# Changes to a nanobody designed against a HicB-like antitoxin domain

The target was a HicB-like antitoxin of toxin-antitoxin system domain-containing protein.

Target sequence: MPRAFNVIIERDSEGYYVASVPELRGCHTQAKSLDTLMKRIREAIELCLEVEGETMPSQEFIGIQRVWVETASSHF

Starting nanobody, numbered sequentially along the chain: QVQLVETGGGLVQAGGSLRLSCAASGRTLSDFNTAWFRQAPGTEREFVALILYFGMTHYADSVKGRFVISRDNDKNMAYLQMNSLKSEDTAIYYCGALHVDISGKKHLASTYQYWGQGTQVTVSS

This is the structural model for those sequences.
Amino acid sequence: MPRAFNVIIERDSEGYYVASVPELRGCHTQAKSLDTLMKRIREAIELCLEVEGETMPSQEFIGIQRVWVETASSHF
Amino acid sequence: QVQLVETGGGLVQAGGSLRLSCAASGRTLSDFNTAWFRQAPGTEREFVALILYFGMTHYADSVKGRFVISRDNDKNMAYLQMNSLKSEDTAIYYCGALHVDISGKKHLASTYQYWGQGTQVTVSS
């Protein structure tokens, strides 16, 4: 039965797409295109599941929310 | 269609280090997932370390923190840096390659298409 994982995609200062999976420690990769990135992150997820098994808790996905806060660095 | 040759094995005292090399020819390792396995007498090949074609690495729990896998695509070489060696690390070490288009569990020796002939590592007390 397929499982879903959250993938956070960002673009770095050199223009690479970077993907990470918060639910899986050490599960990240990068690529020059989104198509390649998605292929690579899927393979990374599969490897993480293969070696750690499916022992992680199953929880209902509700959403991802970005929250803005004031930081000390924003006062420079 | 890719040939693999391991070198760098030998006798080393416990706590010591060795660096294994896997030289590839015929095809570029950049098209392959590359792994190290090891086999002690009377056992099956045991997964040690893996580097995916795009650079993600994974290690068996027994070697995590002590061994480091790496790859040099320009030299068509893969490496296994083995530190803090223990007597239980004694085995024949094999380099395996799996083309990126082939599906399968990457910690299982049966998934891999190409193998070197192995290099002996012996750790003395």

All structures and outcomes described here were predicted by computation, and none was measured.

## F to Y at position 54

Against the parent, the variant with F to Y at position 54 lost on predicted affinity. In CDR2, F54 had packed against target T29, R40, E43 and A44. The variant could not be placed reliably, but the site may lack room or a partner for the added hydroxyl.

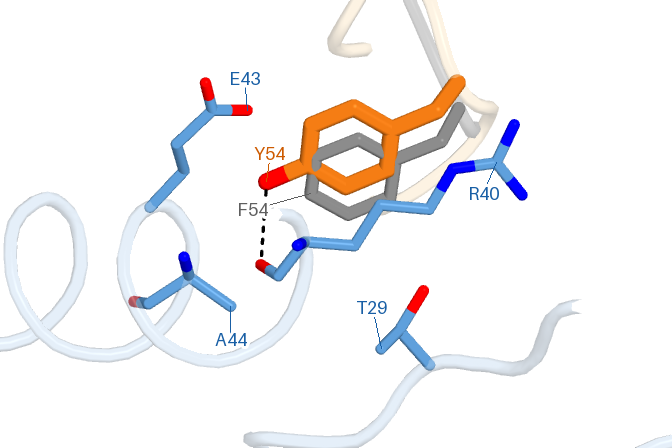
F to Y at position 54 is shown near target T29, R40, E43 and A44, with the old side chain gray, the new one orange and target residues blue. The close-ups each come from a single predicted structure, whose polar contacts are dashed; the text counts only contacts that most of the models share.

## L to Q at position 50 and Y to D at position 53

Together, these CDR2 changes were predicted to impair binding. Binder L50 had packed against target L47, while Y53 had touched and hydrogen-bonded to target E43. No dependable complex emerged. A polar group beside leucine or a negative charge beside glutamate could each have been responsible.

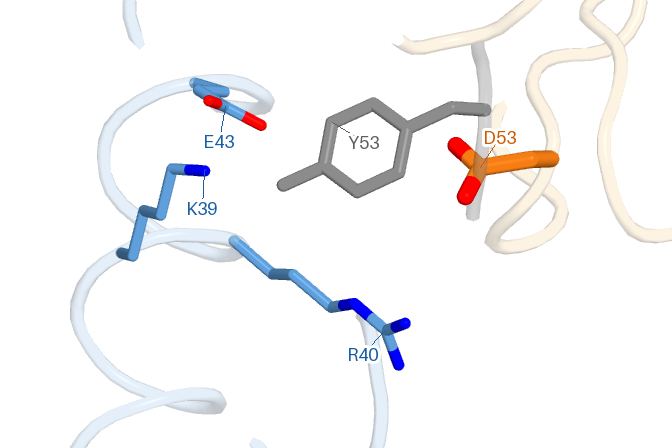
Y to D at position 53 is shown near target K39, R40 and E43.

## Y to N at position 53 and F to P at position 54

Relative to the parent, this variant was predicted to bind worse, and its position was uncertain. It lost both aromatic rings that had lain against target E43, and proline may also have distorted CDR2.

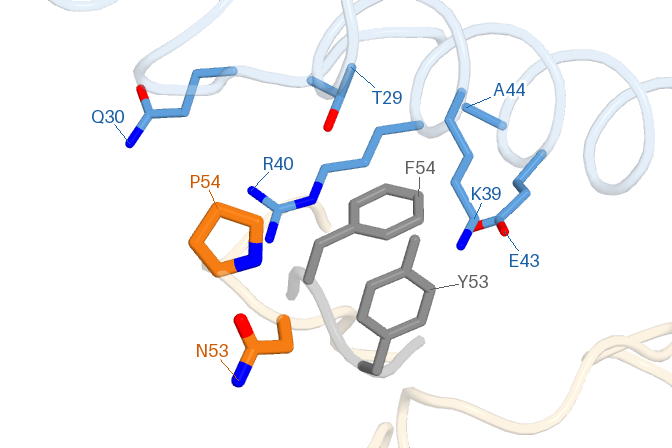
Y to N at position 53 and F to P at position 54 are shown near target T29, R40, E43 and A44.

## H to N at position 58

This CDR2 variant won on predicted affinity and became the parent. Binder H58 had packed against target V51, whereas N58 only grazed L47 and V51. The contacts did not explain the gain, although a smaller side chain may have fitted more easily against the target helix.

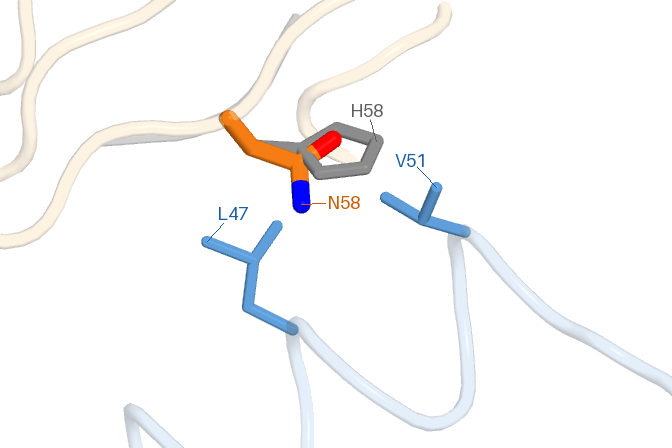
H to N at position 58 is shown near target L47 and V51.

## K to F at position 106

This CDR3 change severely impaired predicted binding, and it left no reliable arrangement of the two proteins. K106 had hydrogen-bonded to target E50 through the backbone. Phenylalanine could in principle keep that bond, so the loss more likely reflected a rigid, uncharged ring replacing a positive side chain near an acidic surface.

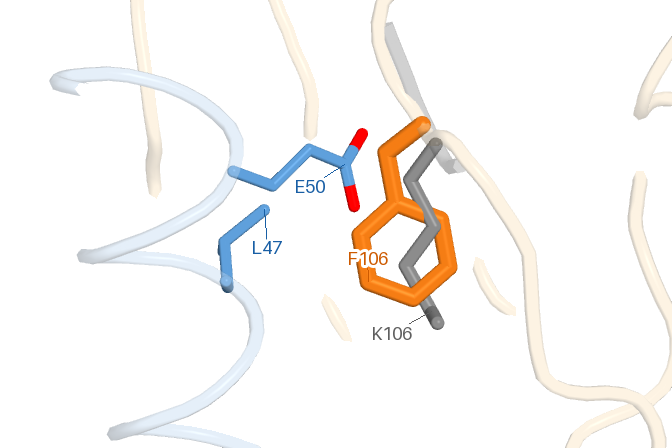
K to F at position 106 is overlaid on the parent's pose near target L47 and E50.

## Y to G at position 53

Relative to the parent, this variant was expected to bind worse and could not be positioned with confidence. Glycine removed the side chain that had packed against and hydrogen-bonded to target E43. Because the change came alone, it suggested that Y53 itself mattered.

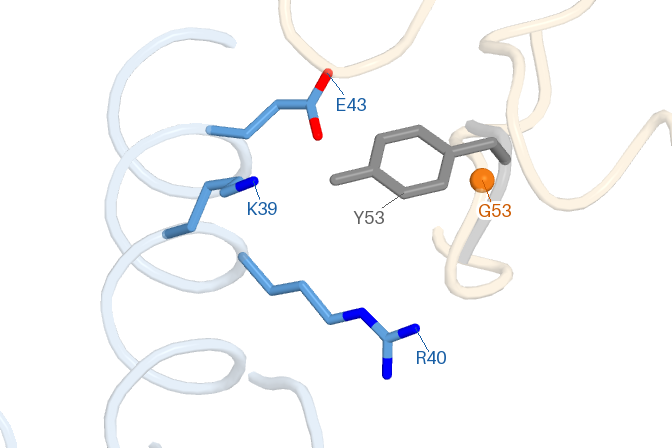
Y to G at position 53 is shown near target K39, R40 and E43.

## K to P at position 105 and H to V at position 107

This CDR3 variant won on predicted affinity, and both changes were carried forward. K105 had packed against target E50, which P105 scarcely reached. V107 kept the packing and backbone hydrogen bond to E50 but lost histidine's additional hydrogen bond.

Elsewhere, binder framework residue F47 gained contact with target V51, and binder M56 exchanged target L47 for C27. Proline may have stiffened the loop, or the binder may have settled more favorably, but neither change could be credited alone.

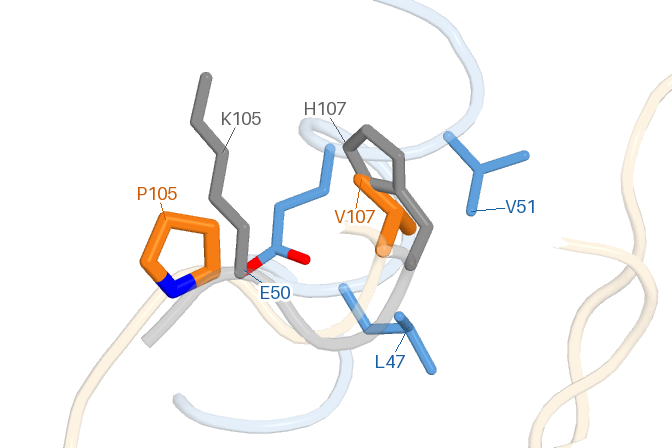
K to P at position 105 and H to V at position 107 are shown near target L47, E50 and V51.

## F to R at position 54 and Y to F at position 59

These CDR2 changes were predicted to impair binding greatly, and no credible complex was obtained. F54 had rested against target T29, R40 and E43, whereas binder Y59 had only brushed target V51. Arginine beside R40 was the likelier cause, though the changes were not separated.

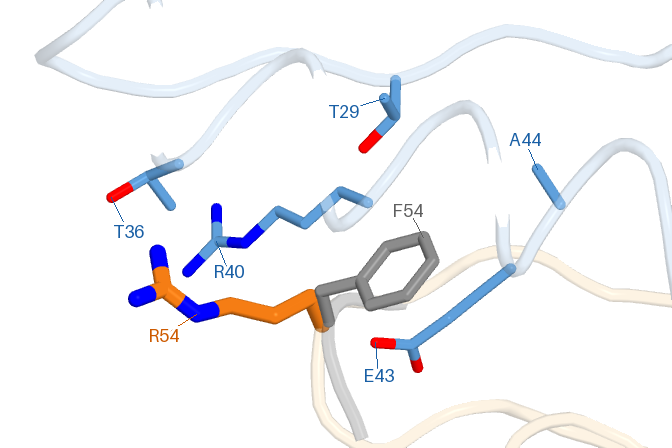
F to R at position 54 is overlaid on the parent's pose near target T29, R40, E43 and A44.

## Y to I at position 53 and N to Y at position 58

Relative to the parent, this variant was predicted to bind far worse, with no settled placement. In the parent, Y53 hydrogen-bonded to target K39 and E43, and N58 packed against target L47 and V51. Isoleucine could not supply those bonds, and tyrosine may have crowded the helix.

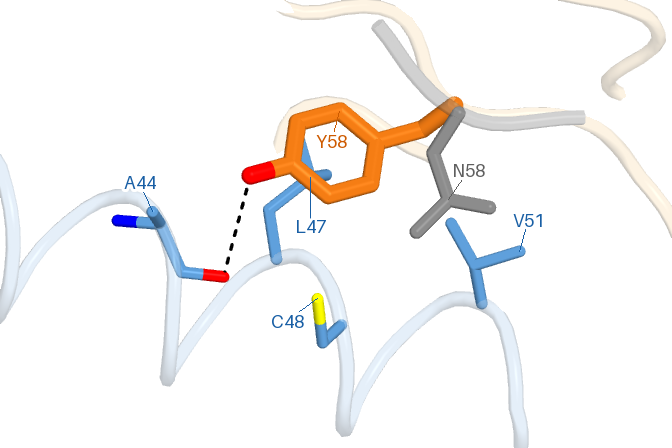
N to Y at position 58 is shown near target A44, L47, C48 and V51.

## N to H at position 58

Against the parent, this reversion lost on predicted affinity. H58 packed against target L47 and V51, as N58 had. However, binder F47 lost target V51, and binder M56 moved from target C27 back to L47. The larger ring thus appeared to alter how neighboring residues sat.

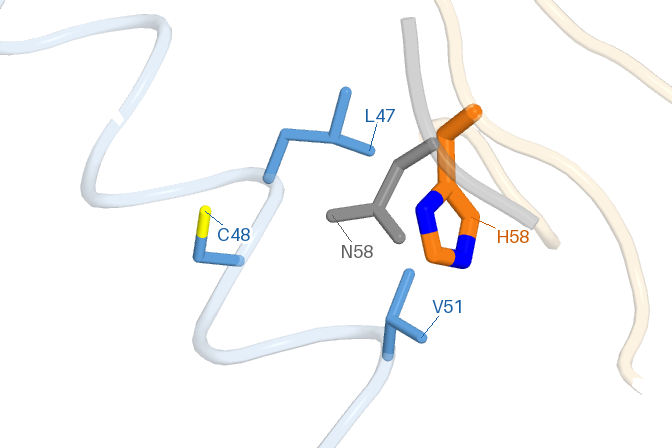
N to H at position 58 is shown near target L47, C48 and V51.

## D to S at position 31 and N to F at position 58

This pair sharply impaired modelled binding and gave no trustworthy pose. D31, in CDR1, had made no consistent target contact, while N58 had lain against target L47 and V51. The result fitted a poor tolerance for rings at position 58, although an indirect effect of serine remained possible.

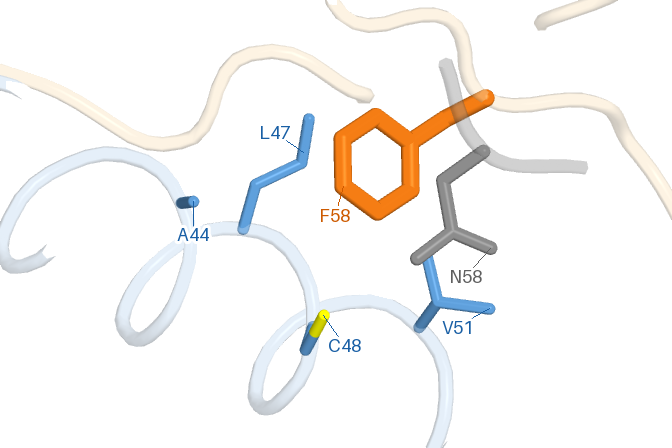
N to F at position 58 is shown near target A44, L47, C48 and V51.

## M to G at position 56

Relative to the parent, this CDR2 variant was expected to bind far worse and could not be placed reliably. M56 had bridged target C27, in a loop, and A44, in the helix. Glycine presumably left that nonpolar space empty and loosened CDR2.

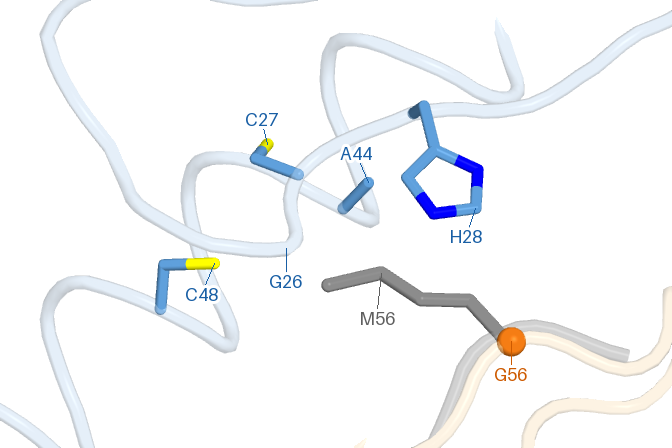
M to G at position 56 is overlaid on the parent's pose near target C27, A44 and C48.

## M to F at position 56 and K to R at position 106

This variant won on predicted affinity and became the parent. F56 kept methionine's contacts with target C27 and A44 and added L47 and C48. R106 kept lysine's backbone hydrogen bond to target E50, packed against L47, and formed salt bridges with E43, E46 and E50. Binder L52 also gained contact with target E43, while V107 lost its backbone bond to E50.

Fuller nonpolar packing and better charge pairing were both plausible causes, and their contributions could not be separated.

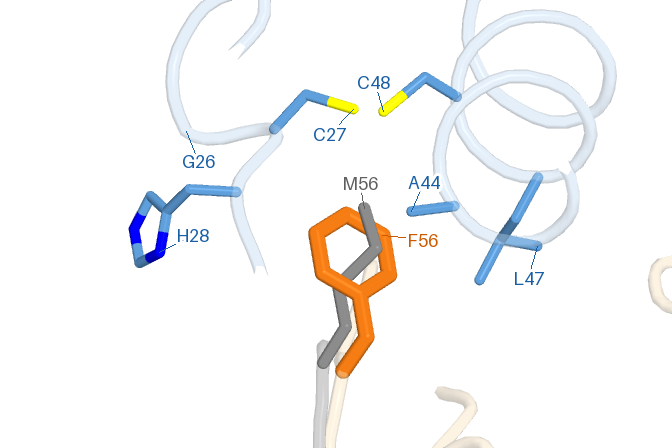
M to F at position 56 is shown near target C27, A44, L47 and C48.

## F to I at position 54

This change was predicted to impair binding severely, leaving the complex poorly defined. Isoleucine was nonpolar like F54, so the site against target T29, R40 and E43 seemed to require the flat ring as well as hydrophobicity.

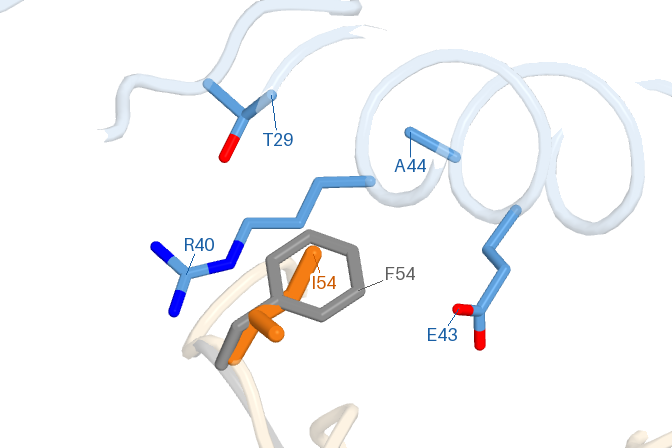
F to I at position 54 is overlaid on the parent's pose near target T29, R40, E43 and A44.

## L to F at position 50

Relative to the parent, this variant was predicted to bind far worse and had no dependable orientation. Binder L50 had packed against target L47. Phenylalanine preserved the nonpolar character but may have been too bulky for the space.

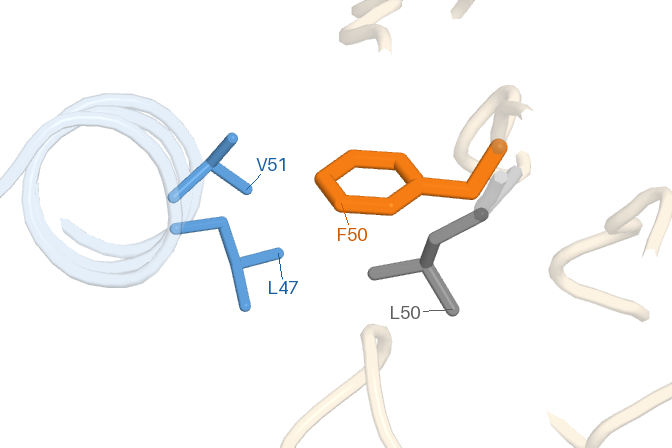
L to F at position 50 is shown near target L47 and V51.

## F to D at position 54 and R to Y at position 106

Against the parent, this variant lost heavily on predicted affinity, and its placement was unresolved. Aspartate put a negative charge where F54 had touched target E43, and tyrosine could not replace the salt bridges from R106 to target E43, E46 and E50. Either change might have been sufficient.

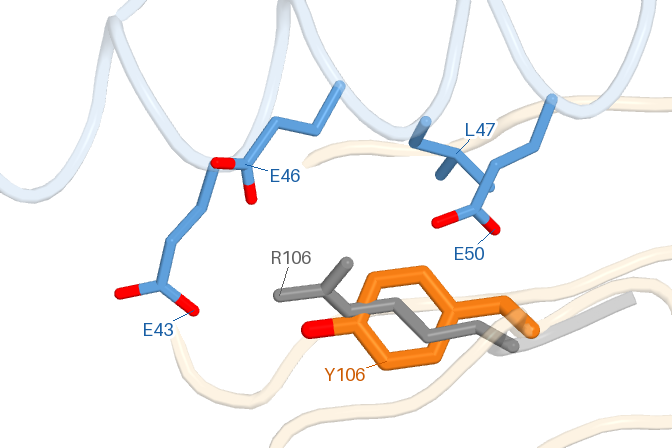
R to Y at position 106 is overlaid on the parent's pose near target E43, E46, L47 and E50.

## Final design and the target's preferences

The best design carried M to F at position 56, H to N at position 58, K to P at position 105, K to R at position 106 and H to V at position 107. It was predicted to bind far better than the starting nanobody, with moderate confidence in the modelled interface.

Final sequence: QVQLVETGGGLVQAGGSLRLSCAASGRTLSDFNTAWFRQAPGTEREFVALILYFGFTNYADSVKGRFVISRDNDKNMAYLQMNSLKSEDTAIYYCGALHVDISGPRVLASTYQYWGQGTQVTVSS

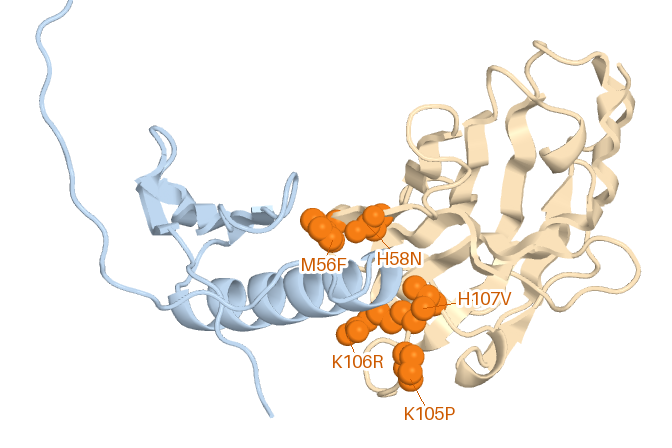
The final complex is shown with the target pale blue, the binder pale orange and side chains that differ from the start as orange spheres.

The predictions favored a binder that covered the nonpolar patch around target L47 and paired with the glutamates beside it. In CDR2, this meant leucine at position 50 against L47, tyrosine at 53 bonding to E43, and phenylalanine at 54 against T29, R40 and E43. It also meant a large nonpolar residue at 56, between C27 and the helix, and a compact asparagine at 58 against L47 and V51.

In CDR3, the predictions favored a positive residue at position 106, with arginine reaching target E43, E46 and E50, alongside the jointly introduced P105 and V107. Binder F47, L52 and K64 were never varied, but contacted target V51, E43 and L47, and E52, respectively, the last through a salt bridge.

The predictions argued against replacing binder Y53 or F54, even with a similar residue at 54, and against glycine at 56, glutamine or phenylalanine at 50, and rings at 58 or 106. Several of these changes were examined only in pairs, so their individual costs remained uncertain.